The target is DRN01_01030, a UPF0235 protein from Thermoplasmata. The site is a face of β-strands, with neighboring loops and a short helical stretch, where exposed hydrophobic side chains lie among charged ones. The binder is a nanobody.

Target sequence: MTNVDDSIGESMEGVTLKIHVSTNSKKNLFPAGYDEWRKSIEIHVTQPPQDNKANKEIIQIISNFFNTKTENVKIISGKSSREKRIMVLSMSKKEVIDKLRGAFDELQ

Starting nanobody: QVQLVESGGGLVQAGGSLRLSCAASGSIGDIFMMGWYRQAPGKQREVVATSFDDGYTYYADSVKGRFTISRDNDKNTVDLQMNNLKPEDTADYYCRALFATGSLGLEDYWGQGTQVTVSS

Numbering runs sequentially along each chain rather than by an antibody scheme. All structures and binding effects here are predicted by computation, not measured.

At the start, the nanobody's CDR1 and CDR2 cover target Lys74, Ile76, Met87 and Leu89, while CDR3 lies along target Ser77 and Arg85. The framework meets the loop bearing target Met12 and Glu13. Every substitution is in the nanobody, and each design is compared with the baseline, the best design so far.

The first design, Leu104→Gly + Leu106→Tyr in CDR3, is computed to be favorable and becomes the baseline. Leu104 packs against target Lys18, Glu83, Lys84 and Arg85, whereas glycine makes backbone hydrogen bonds to target Ser77 and Arg85. The loop's Gly105 also bonds to target Ser77, and Ser103 gives up its backbone bonds. Tyr106 keeps the leucine's contact with target Ile76 and adds Arg85. Glycine may let the loop settle closer, and aromatic rings pack well against arginine, but the contributions cannot be separated.

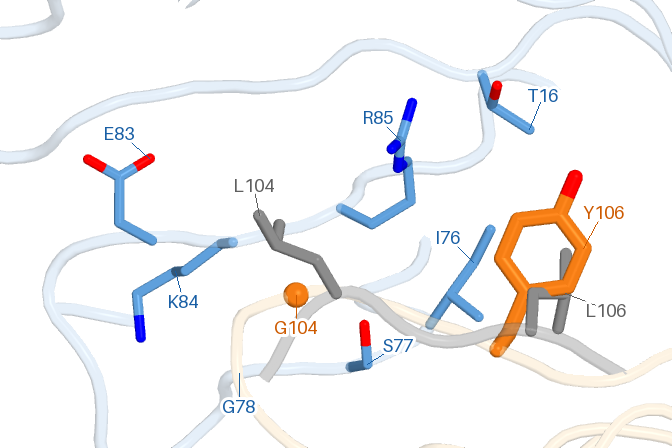
Leu104→Gly + Leu106→Tyr near target Ile76, Ser77 and Arg85, with old side chains gray, new ones orange and target residues blue. Throughout, dashed lines are the polar contacts of just the one model drawn; the text follows the consensus of the predictions, so the two can differ.

Phe32→Tyr + Phe52→Ile + Thr101→Gln + Gly104→Gln is computed to be strongly unfavorable, and no reliable complex emerges. In the baseline, CDR1's Phe32 covers target Lys74, Ile75, Ile76 and Met87, while CDR2's Phe52 rests on target Lys74 and Leu89. Disturbing both rings could be costly, though the CDR3 changes may also contribute.

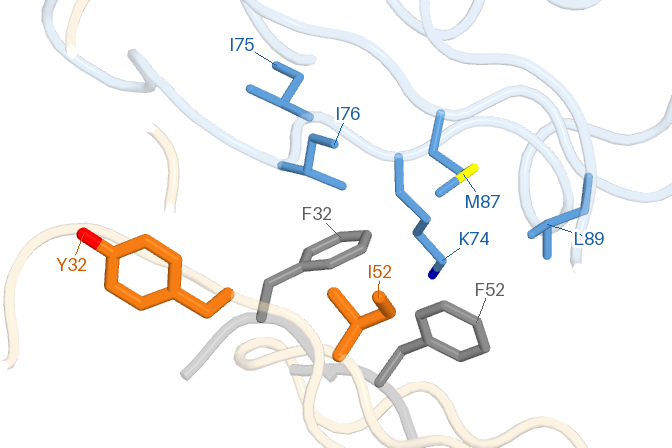
Phe32→Tyr + Phe52→Ile with target Lys74, Ile76, Met87 and Leu89.

With Tyr58→Leu + Ala100→Pro, the result is computed to be favorable, and both substitutions carry forward. Tyr58 in CDR2 has no steady partner, whereas leucine packs on target Glu13, as framework Tyr37 now does too. Pro100 retains alanine's contact with target Ser77 and may stiffen CDR3, although Gly104 loses its bond to that serine.

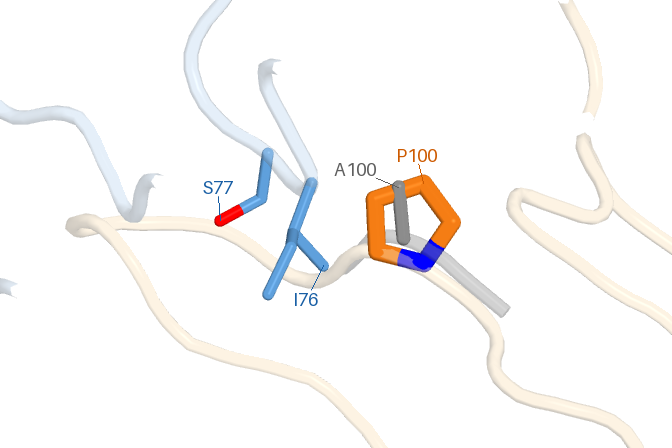
Ala100→Pro beside target Ile76 and Ser77.

Tyr56→Phe + Gly105→Tyr is computed to be essentially neutral, so the baseline stands. At CDR2 position 56, either ring packs on target Glu71, Lys74 and Leu89, suggesting that the hydroxyl matters little. Tyr105 keeps the backbone bond to target Ser77 and adds a hydrogen bond to target Lys18, and Gly104 regains its own bond to the serine. The extra bonds bring no evident net benefit.

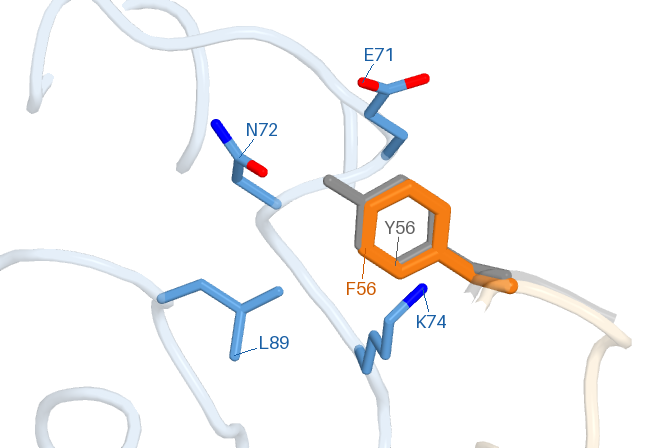
Tyr56→Phe beside target Glu71, Lys74 and Leu89.

Phe32→Pro + Pro100→Gln is computed to be highly unfavorable. Proline reaches only target Ile76, leaving the rest of the phenylalanine's patch. Gln100 stays on target Ser77 and bonds to the backbone of target Gly78, while the nanobody's Thr50 bonds to target Glu13. These polar gains probably cannot replace the buried ring.

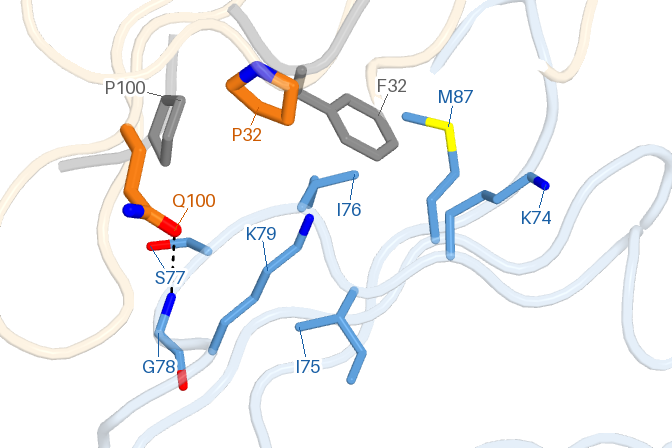
Phe32→Pro + Pro100→Gln along target Lys74 to Lys79, with target Met87.

The combination Phe32→Leu + Met33→Leu + Leu58→Tyr + Gly104→Leu is computed to be very unfavorable. Leu32, though hydrophobic, holds only target Ile76, and positions 33 and 58 both lose their packing on target Glu13. Leu104 reaches target Glu83 and Lys84, but its backbone bond switches from target Arg85 to Ser77, displacing that of Gly105. With so much altered, no single cause stands out.

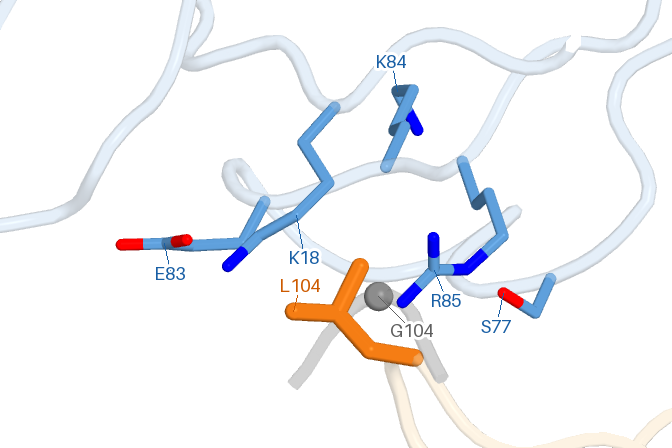
Gly104→Leu among target Ser77, Glu83, Lys84 and Arg85.

For Met33→His + Asp54→Glu, the effect is computed to be strongly unfavorable, and the nanobody shifts on the target. Position 33 moves from target Glu13 to Ile76. CDR2's Asp54 forms a salt bridge with target Lys74, but the longer glutamate lies instead against target Ile76, Ser77 and Lys79. Phe32 is pulled off target Lys74, Ile75 and Met87. Conserving a charge does not guarantee conserving its partner.

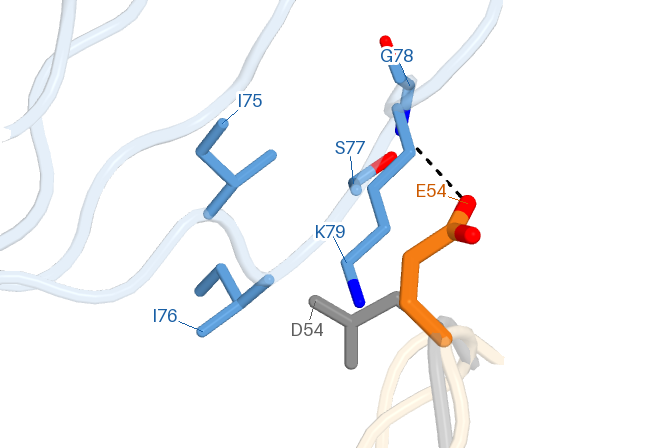
Asp54→Glu near target Ile76 to Lys79, with the old binder laid onto the new pose.

Tyr56→Phe + Leu98→Ile + Thr101→Ala + Gly105→Tyr is computed to be favorable, making this the new baseline. Phe56 keeps the tyrosine's contacts, and Tyr105 packs on target Lys18 while retaining the backbone bond to target Ser77. Those substitutions were neutral as a pair, which points to the added CDR3 changes, at least in this setting. Yet Ile98 only grazes target Ile76, where leucine grazed Met87, and Ala101 is as marginal as threonine at target Ser77. The contacts do not explain the gain; loop shape might.

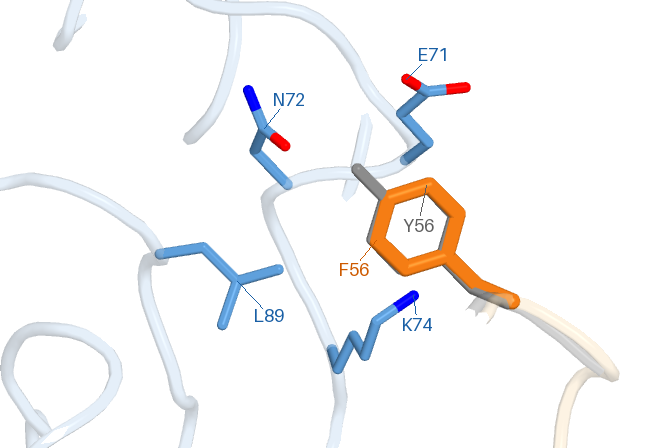
Tyr56→Phe with target Glu71, Asn72, Lys74 and Leu89.

Phe32→Leu + Phe56→Tyr is computed to be sharply unfavorable. Tyr56 makes the same contacts as phenylalanine and served in earlier baselines, so suspicion falls on Leu32. It again keeps target Ile76 but loses Lys74, Ile75 and Met87, presumably because it lacks the ring's reach and broad face.

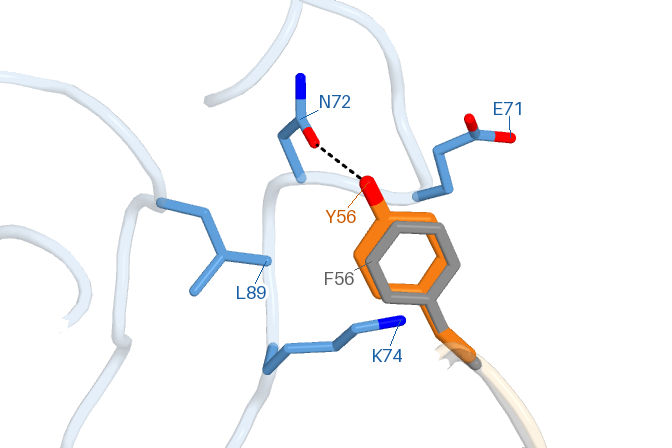
Phe56→Tyr next to target Glu71, Lys74 and Leu89.

Phe32→Asp + Thr50→Asp + Phe52→Val + Ser103→Asn is computed to be severely unfavorable, leaving the binding mode uncertain. It removes both Phe32 and Phe52, which share target Lys74 and Met87 in the baseline. It also puts an acid at CDR2 position 50, where nearby target Glu13 could repel it. Ser103 has little contact to lose.

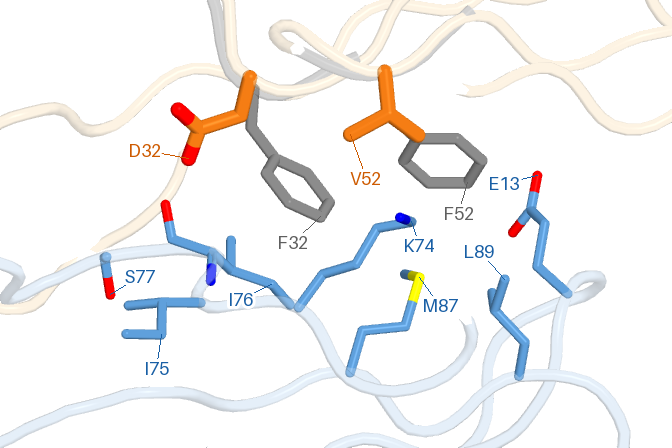
Phe52→Val + Phe32→Asp near target Lys74, Ile76 and Met87, with the variant laid onto the earlier pose.

The pair Phe32→Leu + Arg96→Tyr is computed to be strongly unfavorable, and the model cannot place the nanobody with confidence. Besides losing the CDR1 ring, it removes the charge with which CDR3's Arg96 pairs with target Glu13. Earlier Leu32 designs still docked, hinting that this salt bridge helps fix the orientation.

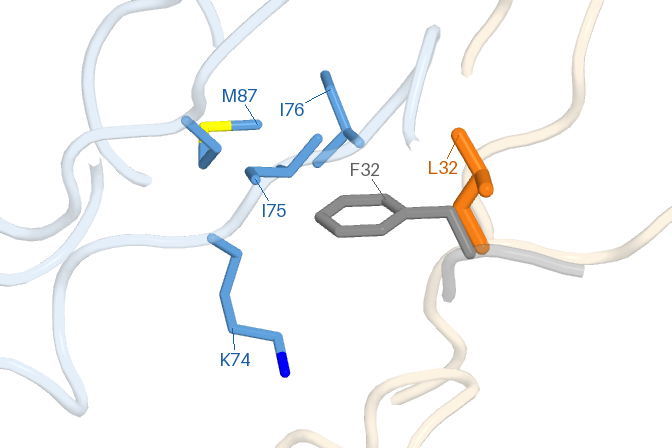
Phe32→Leu with target Lys74, Ile75, Ile76 and Met87.

Phe52→Leu + Phe56→Val is computed to be highly unfavorable, with no dependable structure for the complex. Both CDR2 rings ordinarily pack on target Lys74 and Leu89. Smaller aliphatic groups preserve the hydrophobicity but probably cannot cover the lysine's long hydrocarbon stem as well.

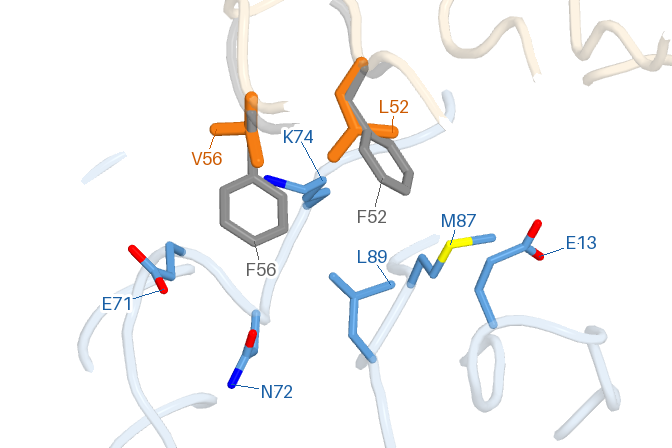
Phe52→Leu + Phe56→Val near target Lys74 and Leu89, with the variant laid onto the earlier pose.

Together, Phe32→Trp + Arg96→Leu + Gly104→Phe + Tyr105→Ala are computed to be very unfavorable, and the docking is unresolved. The design gives up the salt bridge to target Glu13 and the ring against target Lys18, while adding bulk at positions 32 and 104. Any of these could contribute.

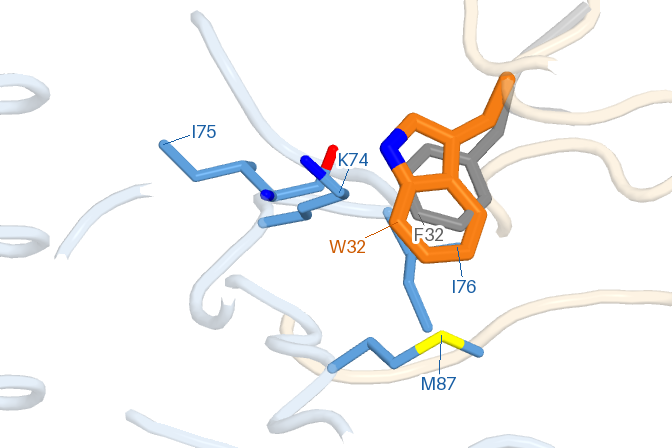
Phe32→Trp near target Lys74, Ile76 and Met87, with the variant laid onto the earlier pose.

Phe32→Trp + Gly104→Tyr is computed to be unfavorable. Tryptophan keeps the phenylalanine's contacts and adds a hydrogen bond to the backbone of target Ile75. Tyr104 packs on target Lys18, Glu83 and Lys84 and bonds to target Ile19 and Ser40, but loses the backbone bond to target Arg85. Elsewhere Ser103 gains contacts, while Met33 and Val47 leave target Glu13 and Phe52 leaves target Met87. The larger rings may be accommodated at the expense of the fit elsewhere.

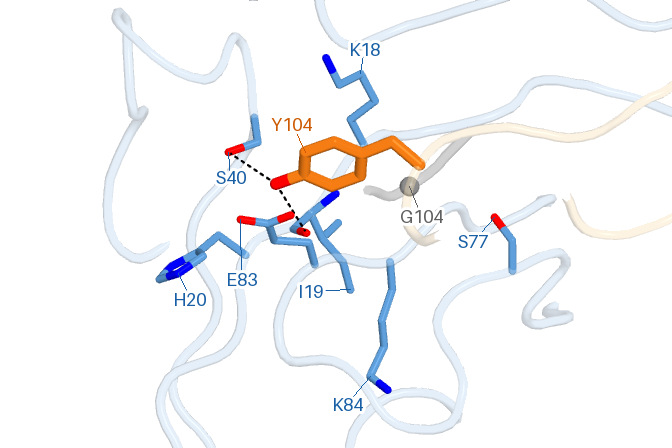
Gly104→Tyr among target Lys18, Ile19, Ser40, Glu83 and Lys84.

With Phe32→Asp + Leu58→Arg, the change is computed to be unfavorable. Asp32 touches target Ile76 and forms a salt bridge with target Lys79, but abandons the rest of the ring's patch. Arg58 trades a marginal contact with target Glu13 for packing on target Leu89 and a hydrogen bond to Ser90. These gains may explain why the loss is smaller than in the Leu32 designs.

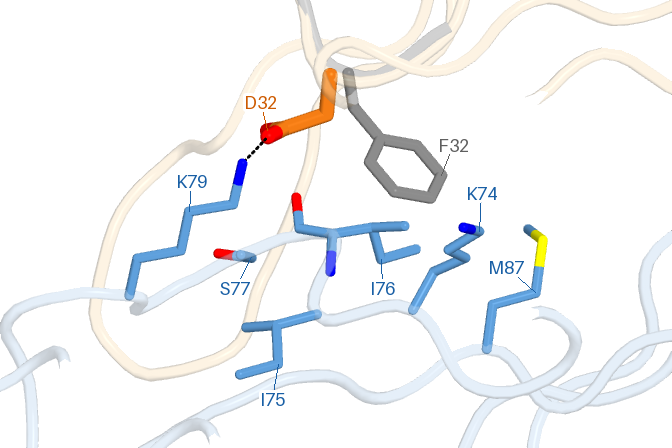
Phe32→Asp with target Ile76, Lys79 and Met87.

Phe52→Leu + Tyr105→Met is computed to be strongly unfavorable and yields no trustworthy pose. It removes the ring on target Lys74, Met87 and Leu89, and the one on target Lys18. Since earlier baselines manage with glycine at 105, position 52 is the likelier cause.

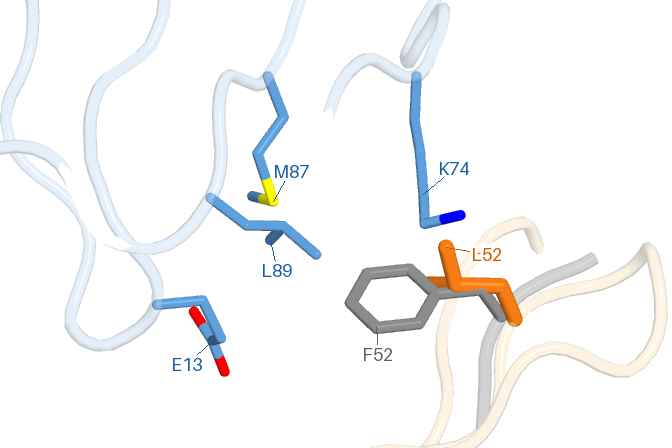
Phe52→Leu near target Lys74, Met87 and Leu89, with the variant laid onto the earlier pose.

The effect of Met33→Glu + Phe56→Gly is computed to be severely unfavorable, and the nanobody's placement is unclear. Met33 packs against target Glu13, so glutamate would bring like charges together. Glycine at 56 leaves nothing to cover target Glu71, Lys74 and Leu89. Either could undermine the interface.

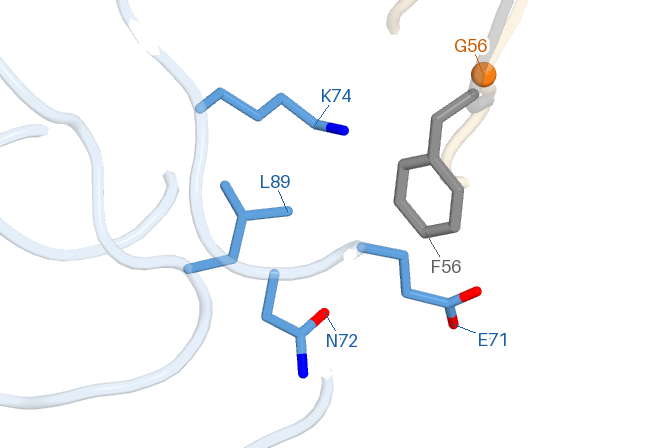
Phe56→Gly near target Glu71, Lys74 and Leu89, with the variant laid onto the earlier pose.

Phe32→Trp + Thr50→Lys is computed to be highly unfavorable, without a convincing complex. Thr50 only brushes target Glu13, and lysine might seem a natural partner for that acid. However, the nanobody's Met33, Tyr37, Val47 and Arg96 already surround it. Because Trp32 can dock in another design, crowding by the lysine is a plausible explanation.

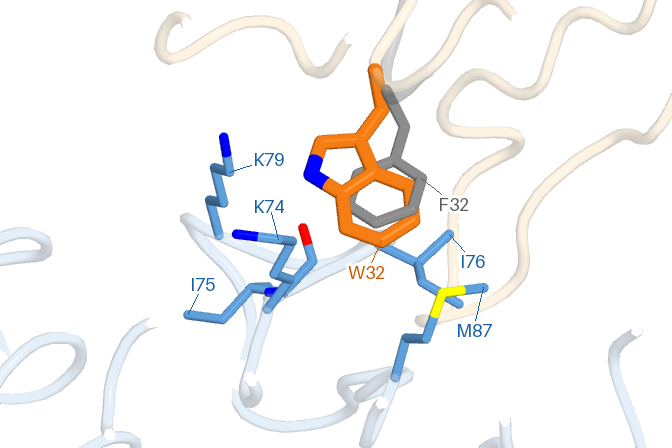
Phe32→Trp near target Ile76, Lys79 and Met87, with the variant laid onto the earlier pose.

Thr50→His + Phe52→Tyr is computed to be strongly unfavorable. Histidine packs on target Glu13 more fully than threonine, but Met33 and Tyr37 lose their packing there, and Val47 leaves target Met12. Tyr52 keeps target Lys74 and Leu89 but loses Met87. The histidine may crowd its neighbors, and the tyrosine hydroxyl may suit the nonpolar patch poorly.

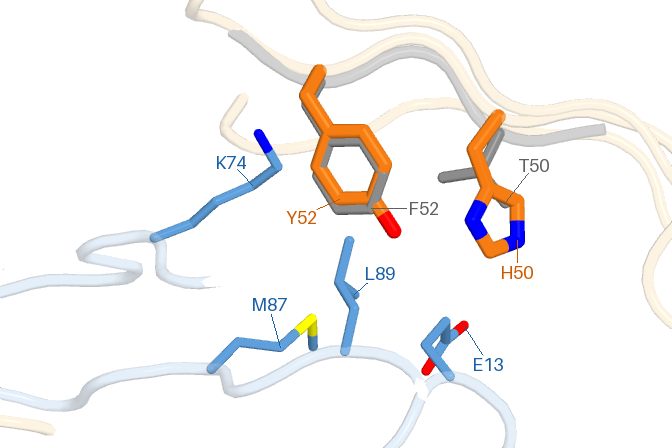
Phe52→Tyr + Thr50→His with target Glu13, Lys74, Met87 and Leu89.

The best design overall carries Tyr56→Phe + Tyr58→Leu + Leu98→Ile + Ala100→Pro + Thr101→Ala + Leu104→Gly + Gly105→Tyr + Leu106→Tyr. It is computed to be far more favorable than the start, with a confidently predicted interface.

Final nanobody: QVQLVESGGGLVQAGGSLRLSCAASGSIGDIFMMGWYRQAPGKQREVVATSFDDGFTLYADSVKGRFTISRDNDKNTVDLQMNNLKPEDTADYYCRAIFPAGSGYYEDYWGQGTQVTVSS

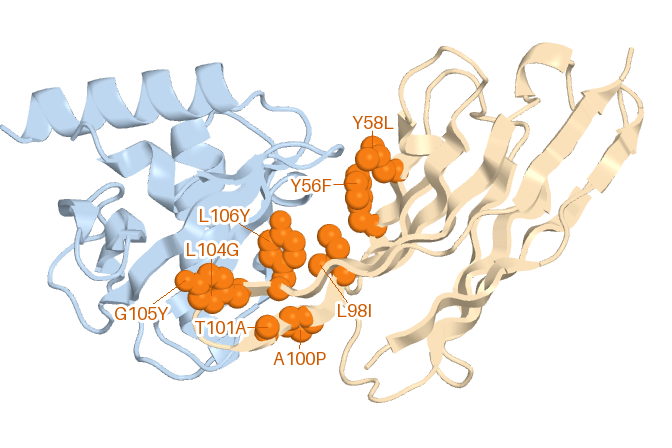
The final complex, with the target pale blue, the binder pale orange and side chains that differ from the start as orange spheres.

For this target, the predictions favor an aromatic cluster over target Lys74, Ile76, Met87 and Leu89: phenylalanine at nanobody positions 32 and 52, and phenylalanine or tyrosine at 56. Beside it, they favor aspartates at 53 and 54 paired with target Lys79 and Lys74. Around target Met12 and Glu13, the preferred arrangement keeps Arg96 for the salt bridge, Met33 for packing and a small residue at 50, supported by framework Tyr37, Arg45, Val47 and Trp110. In CDR3, it combines Pro100 on target Ser77, backbone bonds from Gly104 and Tyr105 to target Arg85 and Ser77, and Tyr106 across target Thr16, Ile76 and Arg85, with Ile98 and Ala101 at the margin.

The predictions argue against replacing the phenylalanines at 32 and 52, shrinking the ring at 56, removing Arg96, or placing bulky or acidic side chains close to target Glu13. Since substitutions always came in groups, each individual preference is an inference. Across the designs, new peripheral contacts do not appear to repay a disturbed aromatic core.